# Designing an antibody Fv against a HicA family toxin

The target was a HicA family addiction module toxin from Bacillota, possibly one domain of the protein.

Target sequence: MASWKDFRKFLLNDGWIFVRHGSRDDIYEKELPNGEILRTRVSKSSGEIGKGLFSQILKKDLGGITKEEFNKTLKKKKK

Starting Fv: VH: EVQLLESGGGLVQPGGSLRLSCAASGFTDDLYLMNWVRQAPGKGLEWVSSIIVINGRTYYADSVKGRFTISRDNSKNTLYLQMNSLRAEDTAVYYCAGYDLLNATYVWGQGTTVTVSS VL: DIQMTQSPSSLSASVGDRVTITCRSSQRIYESLNWYQQKPGKAPKLLIFVASNLESGVPSRFRGSGSETDFTLTISGLQPEDSATYYCQQGYRNLWTFGGGTKVEIK

The two are predicted to dock like this:
Amino acid sequence: MASWKDFRKFLLNDGWIFVRHGSRDDIYEKELPNGEILRTRVSKSSGEIGKGLFSQILKKDLGGITKEEFNKTLKKKKK
Amino acid sequence: EVQLLESGGGLVQPGGSLRLSCAASGFTDDLYLMNWVRQAPGKGLEWVSSIIVINGRTYYADSVKGRFTISRDNSKNTLYLQMNSLRAEDTAVYYCAGYDLLNATYVWGQGTTVTVSS
Amino acid sequence: DIQMTQSPSSLSASVGDRVTITCRSSQRIYESLNWYQQKPGKAPKLLIFVASNLESGVPSRFRGSGSETDFTLTISGLQPEDSATYYCQQGYRNLWTFGGGTKVEIK
Repeated sequence: MASWKDFRKFLLNDGWIFVRHGSRDDIYEKELPNGEILRTRVSKSSGEIGKGLFSQILKKDLGGITKEEFNKTLKKKKK
Repeated sequence: EVQLLESGGGLVQPGGSLRLSCAASGFTDDLYLMNWVRQAPGKGLEWVSSIIVINGRTYYADSVKGRFTISRDNSKNTLYLQMNSLRAEDTAVYYCAGYDLLNATYVWGQGTTVTVSS
Repeated sequence: DIQMTQSPSSLSASVGDRVTITCRSSQRIYESLNWYQQKPGKAPKLLIFVASNLESGVPSRFRGSGSETDFTLTISGLQPEDSATYYCQQGYRNLWTFGGGTKVEIK
């Protein structure tokens, strides 16, 4: 249900930084207070994220947040 | 397309202050990183300062830390550079440069000239 | 801090020549390298982004290559309007560093 555009917006709202462009993806990182670095990839495509892949992203890359938490962060406005 | 326009340059004495502005117009919602880059007469490009638009995190070159402050007014889509304790070596054309991460596009303003001289 | 070593600092060449400009970074930056052209009194103009992608409206005689630490801008078939100063710029992790520049003059 989330698009790659929505995922990018989530990352920017959640304090992730853009690190670099990859060949098919853009790379984002977030440093946690304990010094741990989270890393994820955002497809350059404009389509929807497959449901299975989205569940893996939430679990593996985003620290196990829920879809509700993702959507709440996505709705934050830029100031 | 995004357009950037700098203003606020001028002649100032050493130790003085100046505030530069960079007005952003067009489709600005996707700007990720805003920068000040300067170029002294006859010299190369030198990065000065950056701000991440969404969270306000700032970065400074060592040469300006403690003297310059980057800030942004989200309601006006305007980037600022407050320059204090100016020195002759701060004499340069100051460019505003933005990175639109979503579209992978870089945009530059035309520059504004700061001259620090007695 | 990532240092960018650009060479040569200047070159002189004839119309039609192939010229090569190099940049080396002090640490791995993957493909996070841009090339700019700057003419006197003008803002820098983006030519190449992400090491090898040609910006819209830029002539195909400009080519970027390289990755990791070693990068090259090549101009094949130099034209009079290519007389300018060229800069590389790394943007890895939101910190910008420029190379020292290469002034290209037409004989």

The site spanned a helical face from Lys5 to Asn13, strand residues Ile17 to His21 and Asp26 to Glu29, and nearby loops. It mixed basic side chains with hydrophobic ones such as Leu12 and Phe18.

All structures and outcomes were computed, not measured. Numbering is sequential along each chain, and residues not marked heavy or light belong to the target. Each step was compared with the parent, the best design so far.

## Step 1: light Y30F and N94H

These swaps were predicted to destabilize the complex. Light Tyr30 had rested against Arg20, and light Asn94 had hydrogen-bonded to the Phe18 backbone. Histidine may have fitted that bond poorly, but the variant could not be placed reliably, and the parent stayed.

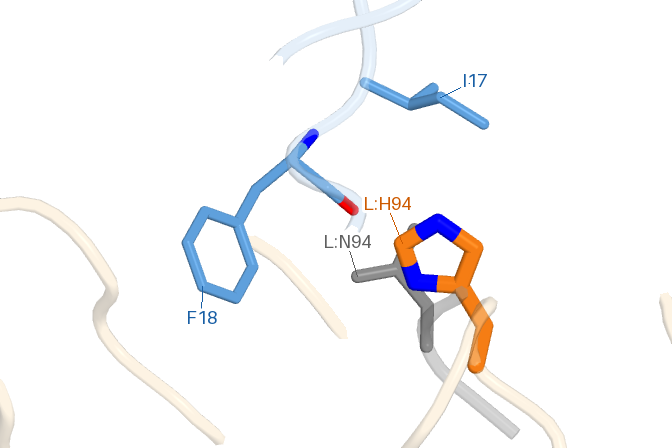
Light N94H near Ile17 and Phe18, with the old side chain gray, the new one orange and target residues blue. Throughout, dashed lines are the polar contacts of just the one model drawn; only those that persist from model to model count as bonds in the text.

## Step 2: heavy L101F

The expected effect of L101F on affinity was detrimental. Heavy Leu101, in CDR-H3, had lain against Phe18 and Tyr28. The phenylalanine variant's position was uncertain, so contacts offered no explanation, and it was dropped.

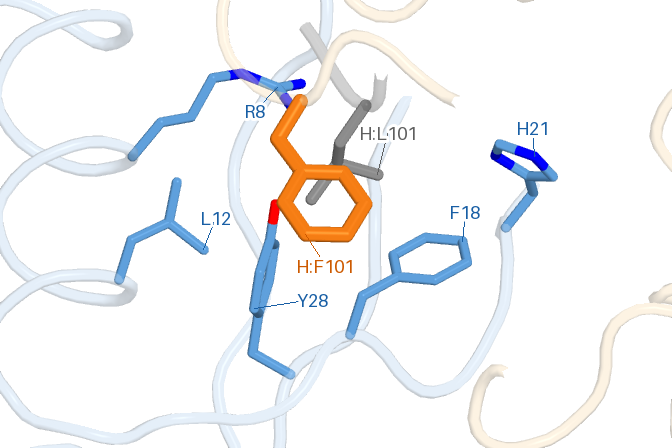
Heavy L101F with Arg8, Leu12, Phe18, His21 and Tyr28.

## Step 3: heavy Y99W and light Y30D

Modelling this pair suggested poorer binding. Heavy Tyr99 had touched Phe18 and hydrogen-bonded to His21. Tryptophan lacks its hydroxyl, while aspartate offers Arg20 charge but no ring. Either change might have mattered; no dependable pose emerged, and neither was kept.

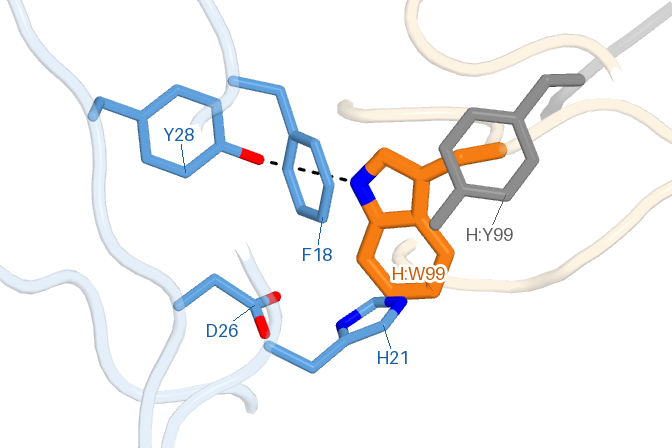
Heavy Y99W with Phe18, His21, Asp26 and Tyr28.

## Step 4: heavy L31Y and Y32R

Predicted binding moved upward after these CDR-H1 swaps. Heavy Leu31 had made no lasting contact, whereas tyrosine lay across Lys9, Leu12 and Asn13 and hydrogen-bonded to Asn13. Heavy Arg32 gave up the old tyrosine's contacts with Leu12 and Phe18.

Heavy Leu102 also reached Lys9 and heavy Asn103 bonded to Lys5, while heavy Asn74 stopped packing against Lys79. Better coverage of the helix probably outweighed the losses, and both swaps entered the parent.

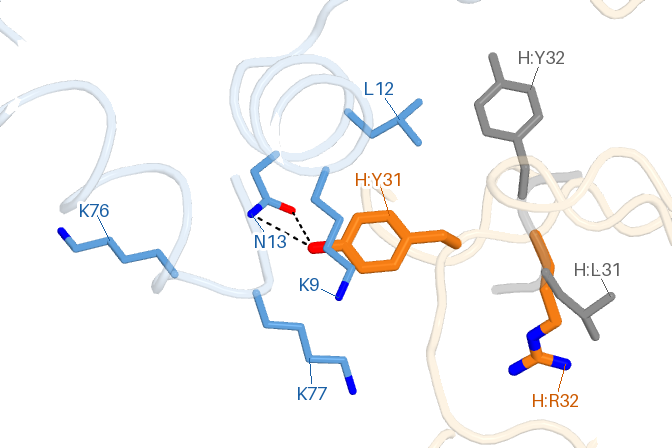
Heavy L31Y and Y32R near Lys9, Leu12 and Asn13, with the old binder laid onto the new pose.

## Step 5: heavy I54D and Y99S

Together these swaps greatly destabilized the modelled complex. Heavy Ile54 had nestled against Leu12, Lys77 and Lys78. Aspartate shed that hydrophobic surface, and serine removed the ring beside Phe18. Lost packing was a plausible cause, though the discarded variant had no trustworthy pose.

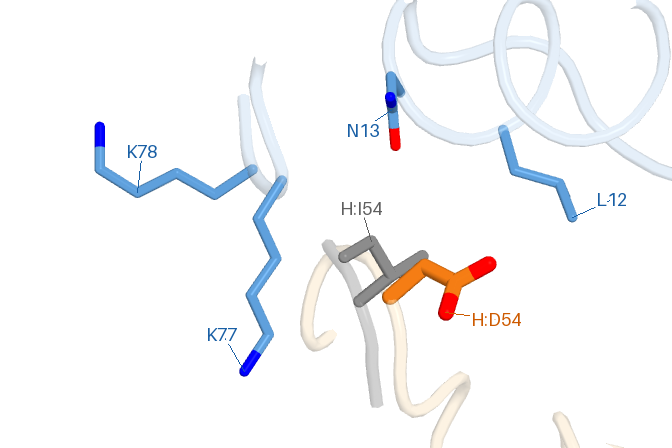
Heavy I54D near Leu12, Asn13, Lys77 and Lys78, with the variant laid onto the earlier pose.

## Step 6: heavy L101F

In this parent, L101F had essentially no expected effect on affinity. Phenylalanine kept leucine's contacts with Leu12 and Phe18 and added a backbone hydrogen bond to Arg8. Light Ser32 gained a bond to the His21 backbone, but heavy Tyr99 lost its bond to His21. These changes may have cancelled, and the parent stayed.

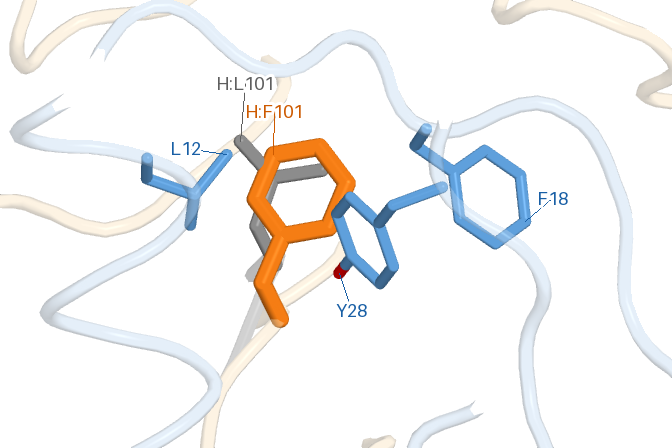
Heavy L101F with Leu12, Phe18 and Tyr28.

## Step 7: heavy Y31R and Y99G

The calculation suggested much poorer binding for this pair. Arginine brought positive charge to the position facing Lys9, and glycine removed the side chain serving Phe18 and His21. Both looked costly, but the variant could not be positioned with confidence and was set aside.

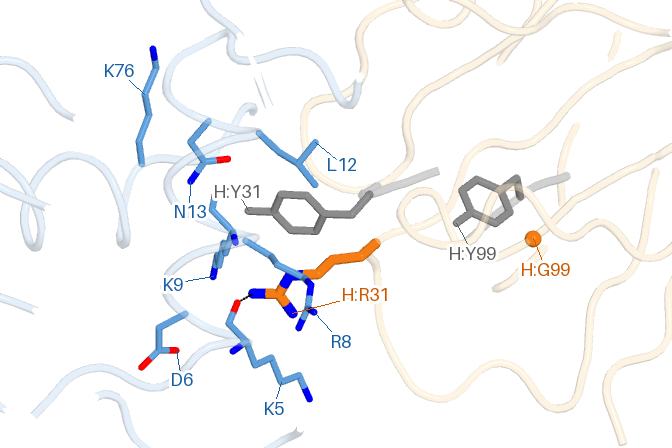
Heavy Y31R and Y99G, with target residues including Arg8, Lys9, Leu12 and Asn13.

## Step 8: heavy A104L

Binding moved upward in the model after A104L. Heavy Ala104 had only grazed His21, while leucine reached Arg8 and Lys44, whose long aliphatic stems can accept hydrophobic packing. Heavy Leu102 gained Lys5, light Glu31 met Gly22, and light Tyr92 left Val19. Heavy Tyr99 traded its His21 bond for packing. This isolated swap was carried forward.

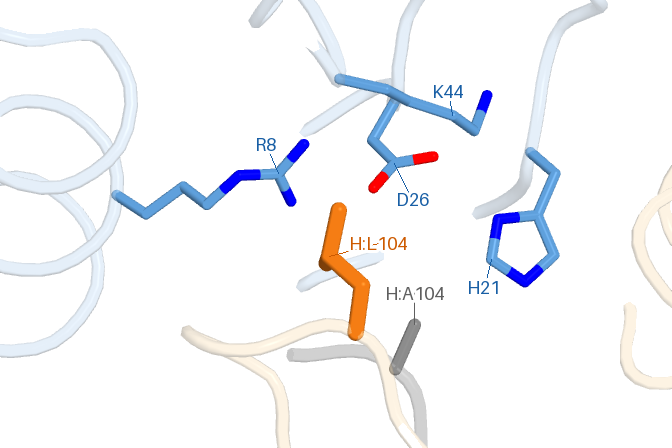
Heavy A104L with Arg8, His21, Asp26 and Lys44.

## Step 9: heavy Y31E and light Y30G

These swaps were computed to destabilize the complex severely. Glutamate could in principle complement Lys9, but it lacked the ring that covered Leu12, and glycine left no side chain for Arg20. With no reliable pose, the cause remained uncertain. Neither was kept.

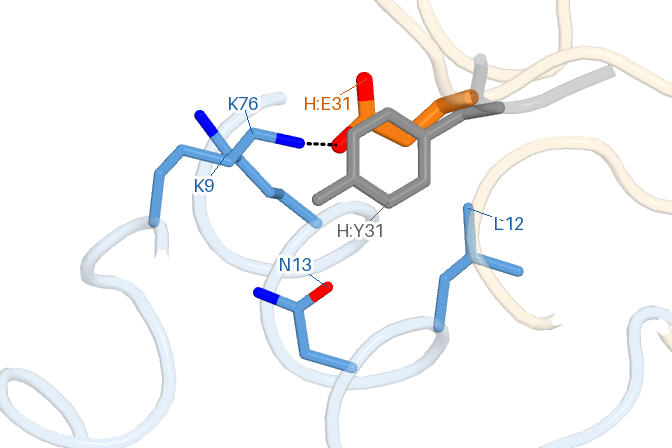
Heavy Y31E with Lys9, Leu12, Asn13 and Lys76.

## Step 10: heavy L102F and light Y92F

The pair's predicted effect on affinity was strongly detrimental. Heavy Leu102 had fitted among Lys5, Arg8 and Lys9, and light Tyr92 had leaned on Arg20. A rigid ring may have crowded the helix, or the missing hydroxyl may have mattered. The uncertain structure settled neither possibility, and the parent stayed.

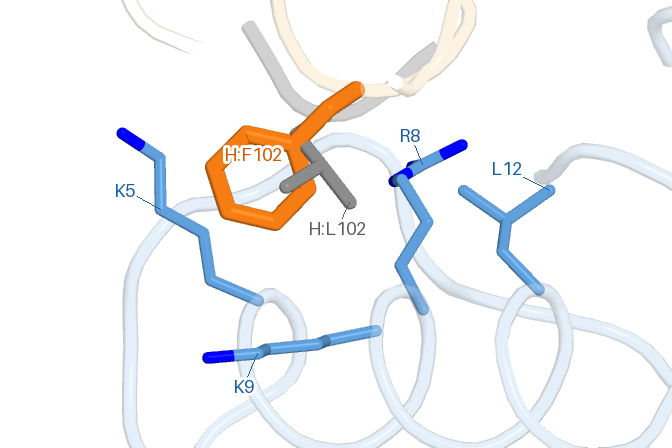
Heavy L102F with Lys5, Arg8, Lys9 and Leu12.

## Step 11: heavy Y31L and L104G

Modelling these swaps suggested far poorer binding. Heavy Leu31 touched Lys5 and Lys9 but lost Leu12 and Asn13, and heavy Gly104 lost Arg8 and Lys44. The pose shifted, pulling heavy Arg57 off Ile17 and heavy Leu101 off Leu12. A new salt bridge from heavy Asp29 to Lys5 apparently could not compensate, and the variant was dropped.

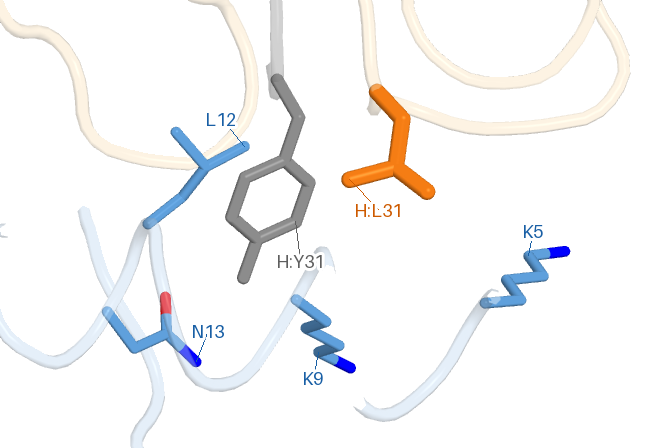
Heavy Y31L with Lys5, Lys9, Leu12 and Asn13.

## Step 12: heavy L101F and light Y30F

Predicted binding moved sharply upward with this pair. Heavy Phe101 retained Leu12 and Phe18 and added a backbone bond to Arg8, while light Phe30 still lay against Arg20. Light Tyr92 regained Val19, and light Asn94 exchanged its Phe18 backbone bond for packing.

Both swaps were kept, though neither could take sole credit. Their different showing in steps 1, 2 and 6 suggested that the surrounding residues mattered.

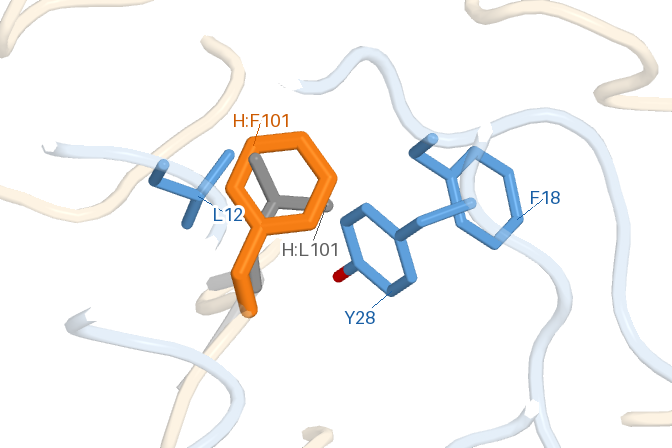
Heavy L101F with Leu12, Phe18 and Tyr28.

## Step 13: heavy L104W and light R93M

These swaps markedly destabilized the predicted complex. Heavy Trp104 kept Arg8 and Lys44 and added a hydrogen bond to Asp26. Light Met93 preserved the Val19 contacts but lost arginine's salt bridge to Glu29. Bonds from heavy Phe101, heavy Asn103 and light Ser32 also vanished. Extra bulk, lost charge or both may have been responsible, and the parent stayed.

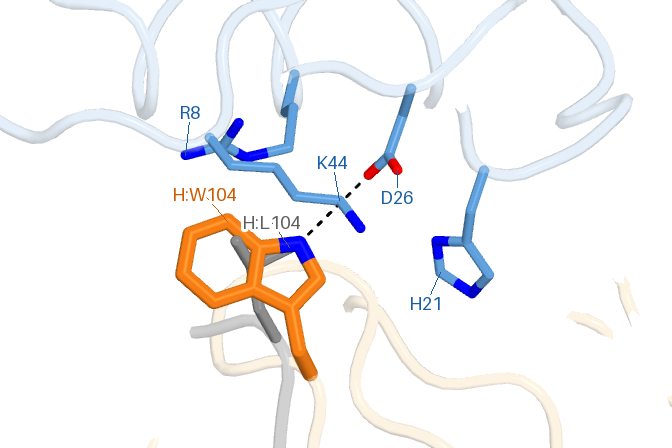
Heavy L104W with Arg8, His21, Asp26 and Lys44.

## Step 14: heavy I52G and light E31H

The expected effect of this pair on affinity was very detrimental. Heavy Ile52 had merely brushed Ile17, and light Glu31 had touched Gly22. Such modest contacts did not explain so large a drop, and no credible pose was found. Both swaps were discarded.

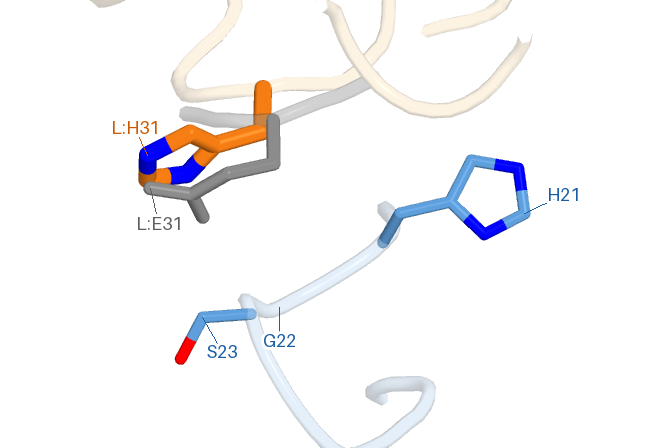
Light E31H with His21, Gly22 and Ser23.

## Step 15: light L95V

The model suggested about unchanged binding for L95V. Neither leucine nor valine at this CDR-L3 position made persistent target contact, which probably explained the tolerance. The parent stayed.

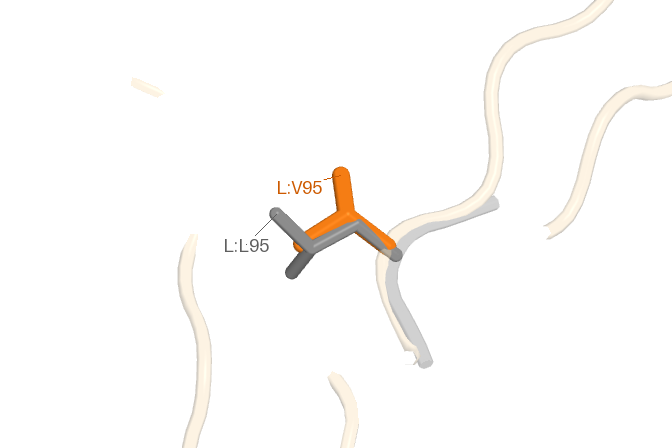
Light L95V, with no target residue close enough to draw.

## Step 16: light E31D and S32D

After these swaps, predicted binding moved neither clearly up nor down. The shorter light Asp31 only skimmed His21, Gly22 and Ser23. Light Asp32 kept serine's bond to the His21 backbone and added packing against Arg20 and His21. Gain and loss may have balanced, and the parent stayed.

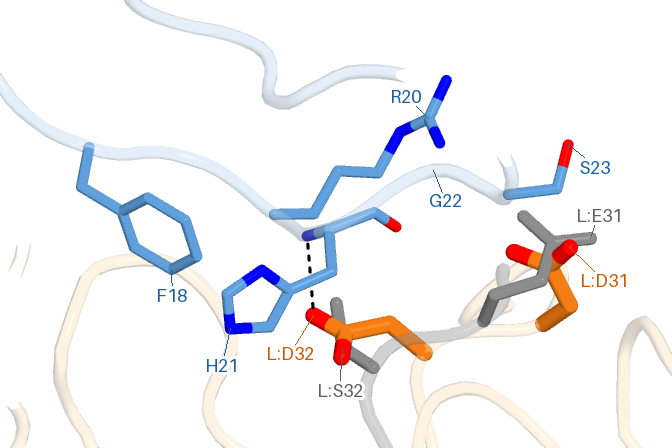
Light E31D and S32D with Phe18, Arg20, His21, Gly22 and Ser23.

## The final design

The best design came from step 12 and carried heavy L31Y, Y32R, L101F and A104L with light Y30F. It was predicted to bind far better than the start, with a confidently modelled interface.

Final Fv: VH: EVQLLESGGGLVQPGGSLRLSCAASGFTDDYRLMNWVRQAPGKGLEWVSSIIVINGRTYYADSVKGRFTISRDNSKNTLYLQMNSLRAEDTAVYYCAGYDFLNLTYVWGQGTTVTVSS VL: DIQMTQSPSSLSASVGDRVTITCRSSQRIFESLNWYQQKPGKAPKLLIFVASNLESGVPSRFRGSGSETDFTLTISGLQPEDSATYYCQQGYRNLWTFGGGTKVEIK

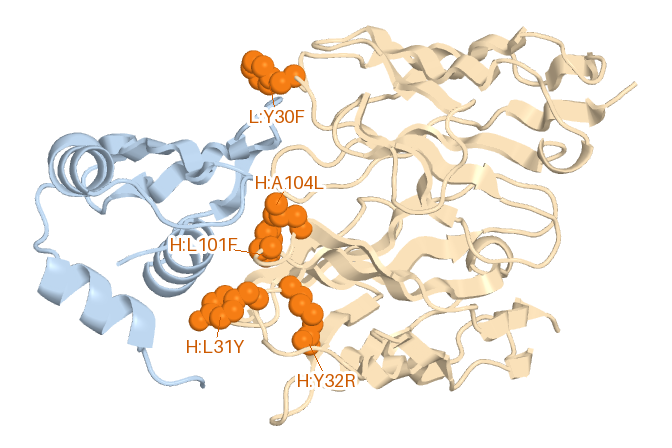
The final complex, with the target pale blue, the binder pale orange and changed side chains as orange spheres.

## What this target wants

On the helical side, the predictions favored hydrophobic packing supported by hydrogen bonds. Heavy Tyr31 covered Leu12 and bonded to Asn13, heavy Phe101 covered Leu12 and Phe18 in the final context, and heavy Asn103 bonded to Lys5. Leucines at heavy 102 and 104 lay against basic side chains, with heavy Leu104 the only gain shown in isolation.

Along the strand, the favored design placed heavy Tyr99 against His21 and aromatic rings at light 30 and 92 against Arg20. Light Arg93 paired with the Val19 backbone and supplied a positive charge for Glu29.

The predictions disfavored variants that replaced heavy Tyr31 or Tyr99, put large rings at heavy 102 or 104, removed the charge at light 93, or cut interface side chains back to glycine. These warnings all came from paired swaps, so each remained tentative. Although the site was basic, no variant that introduced an acidic residue improved predicted binding.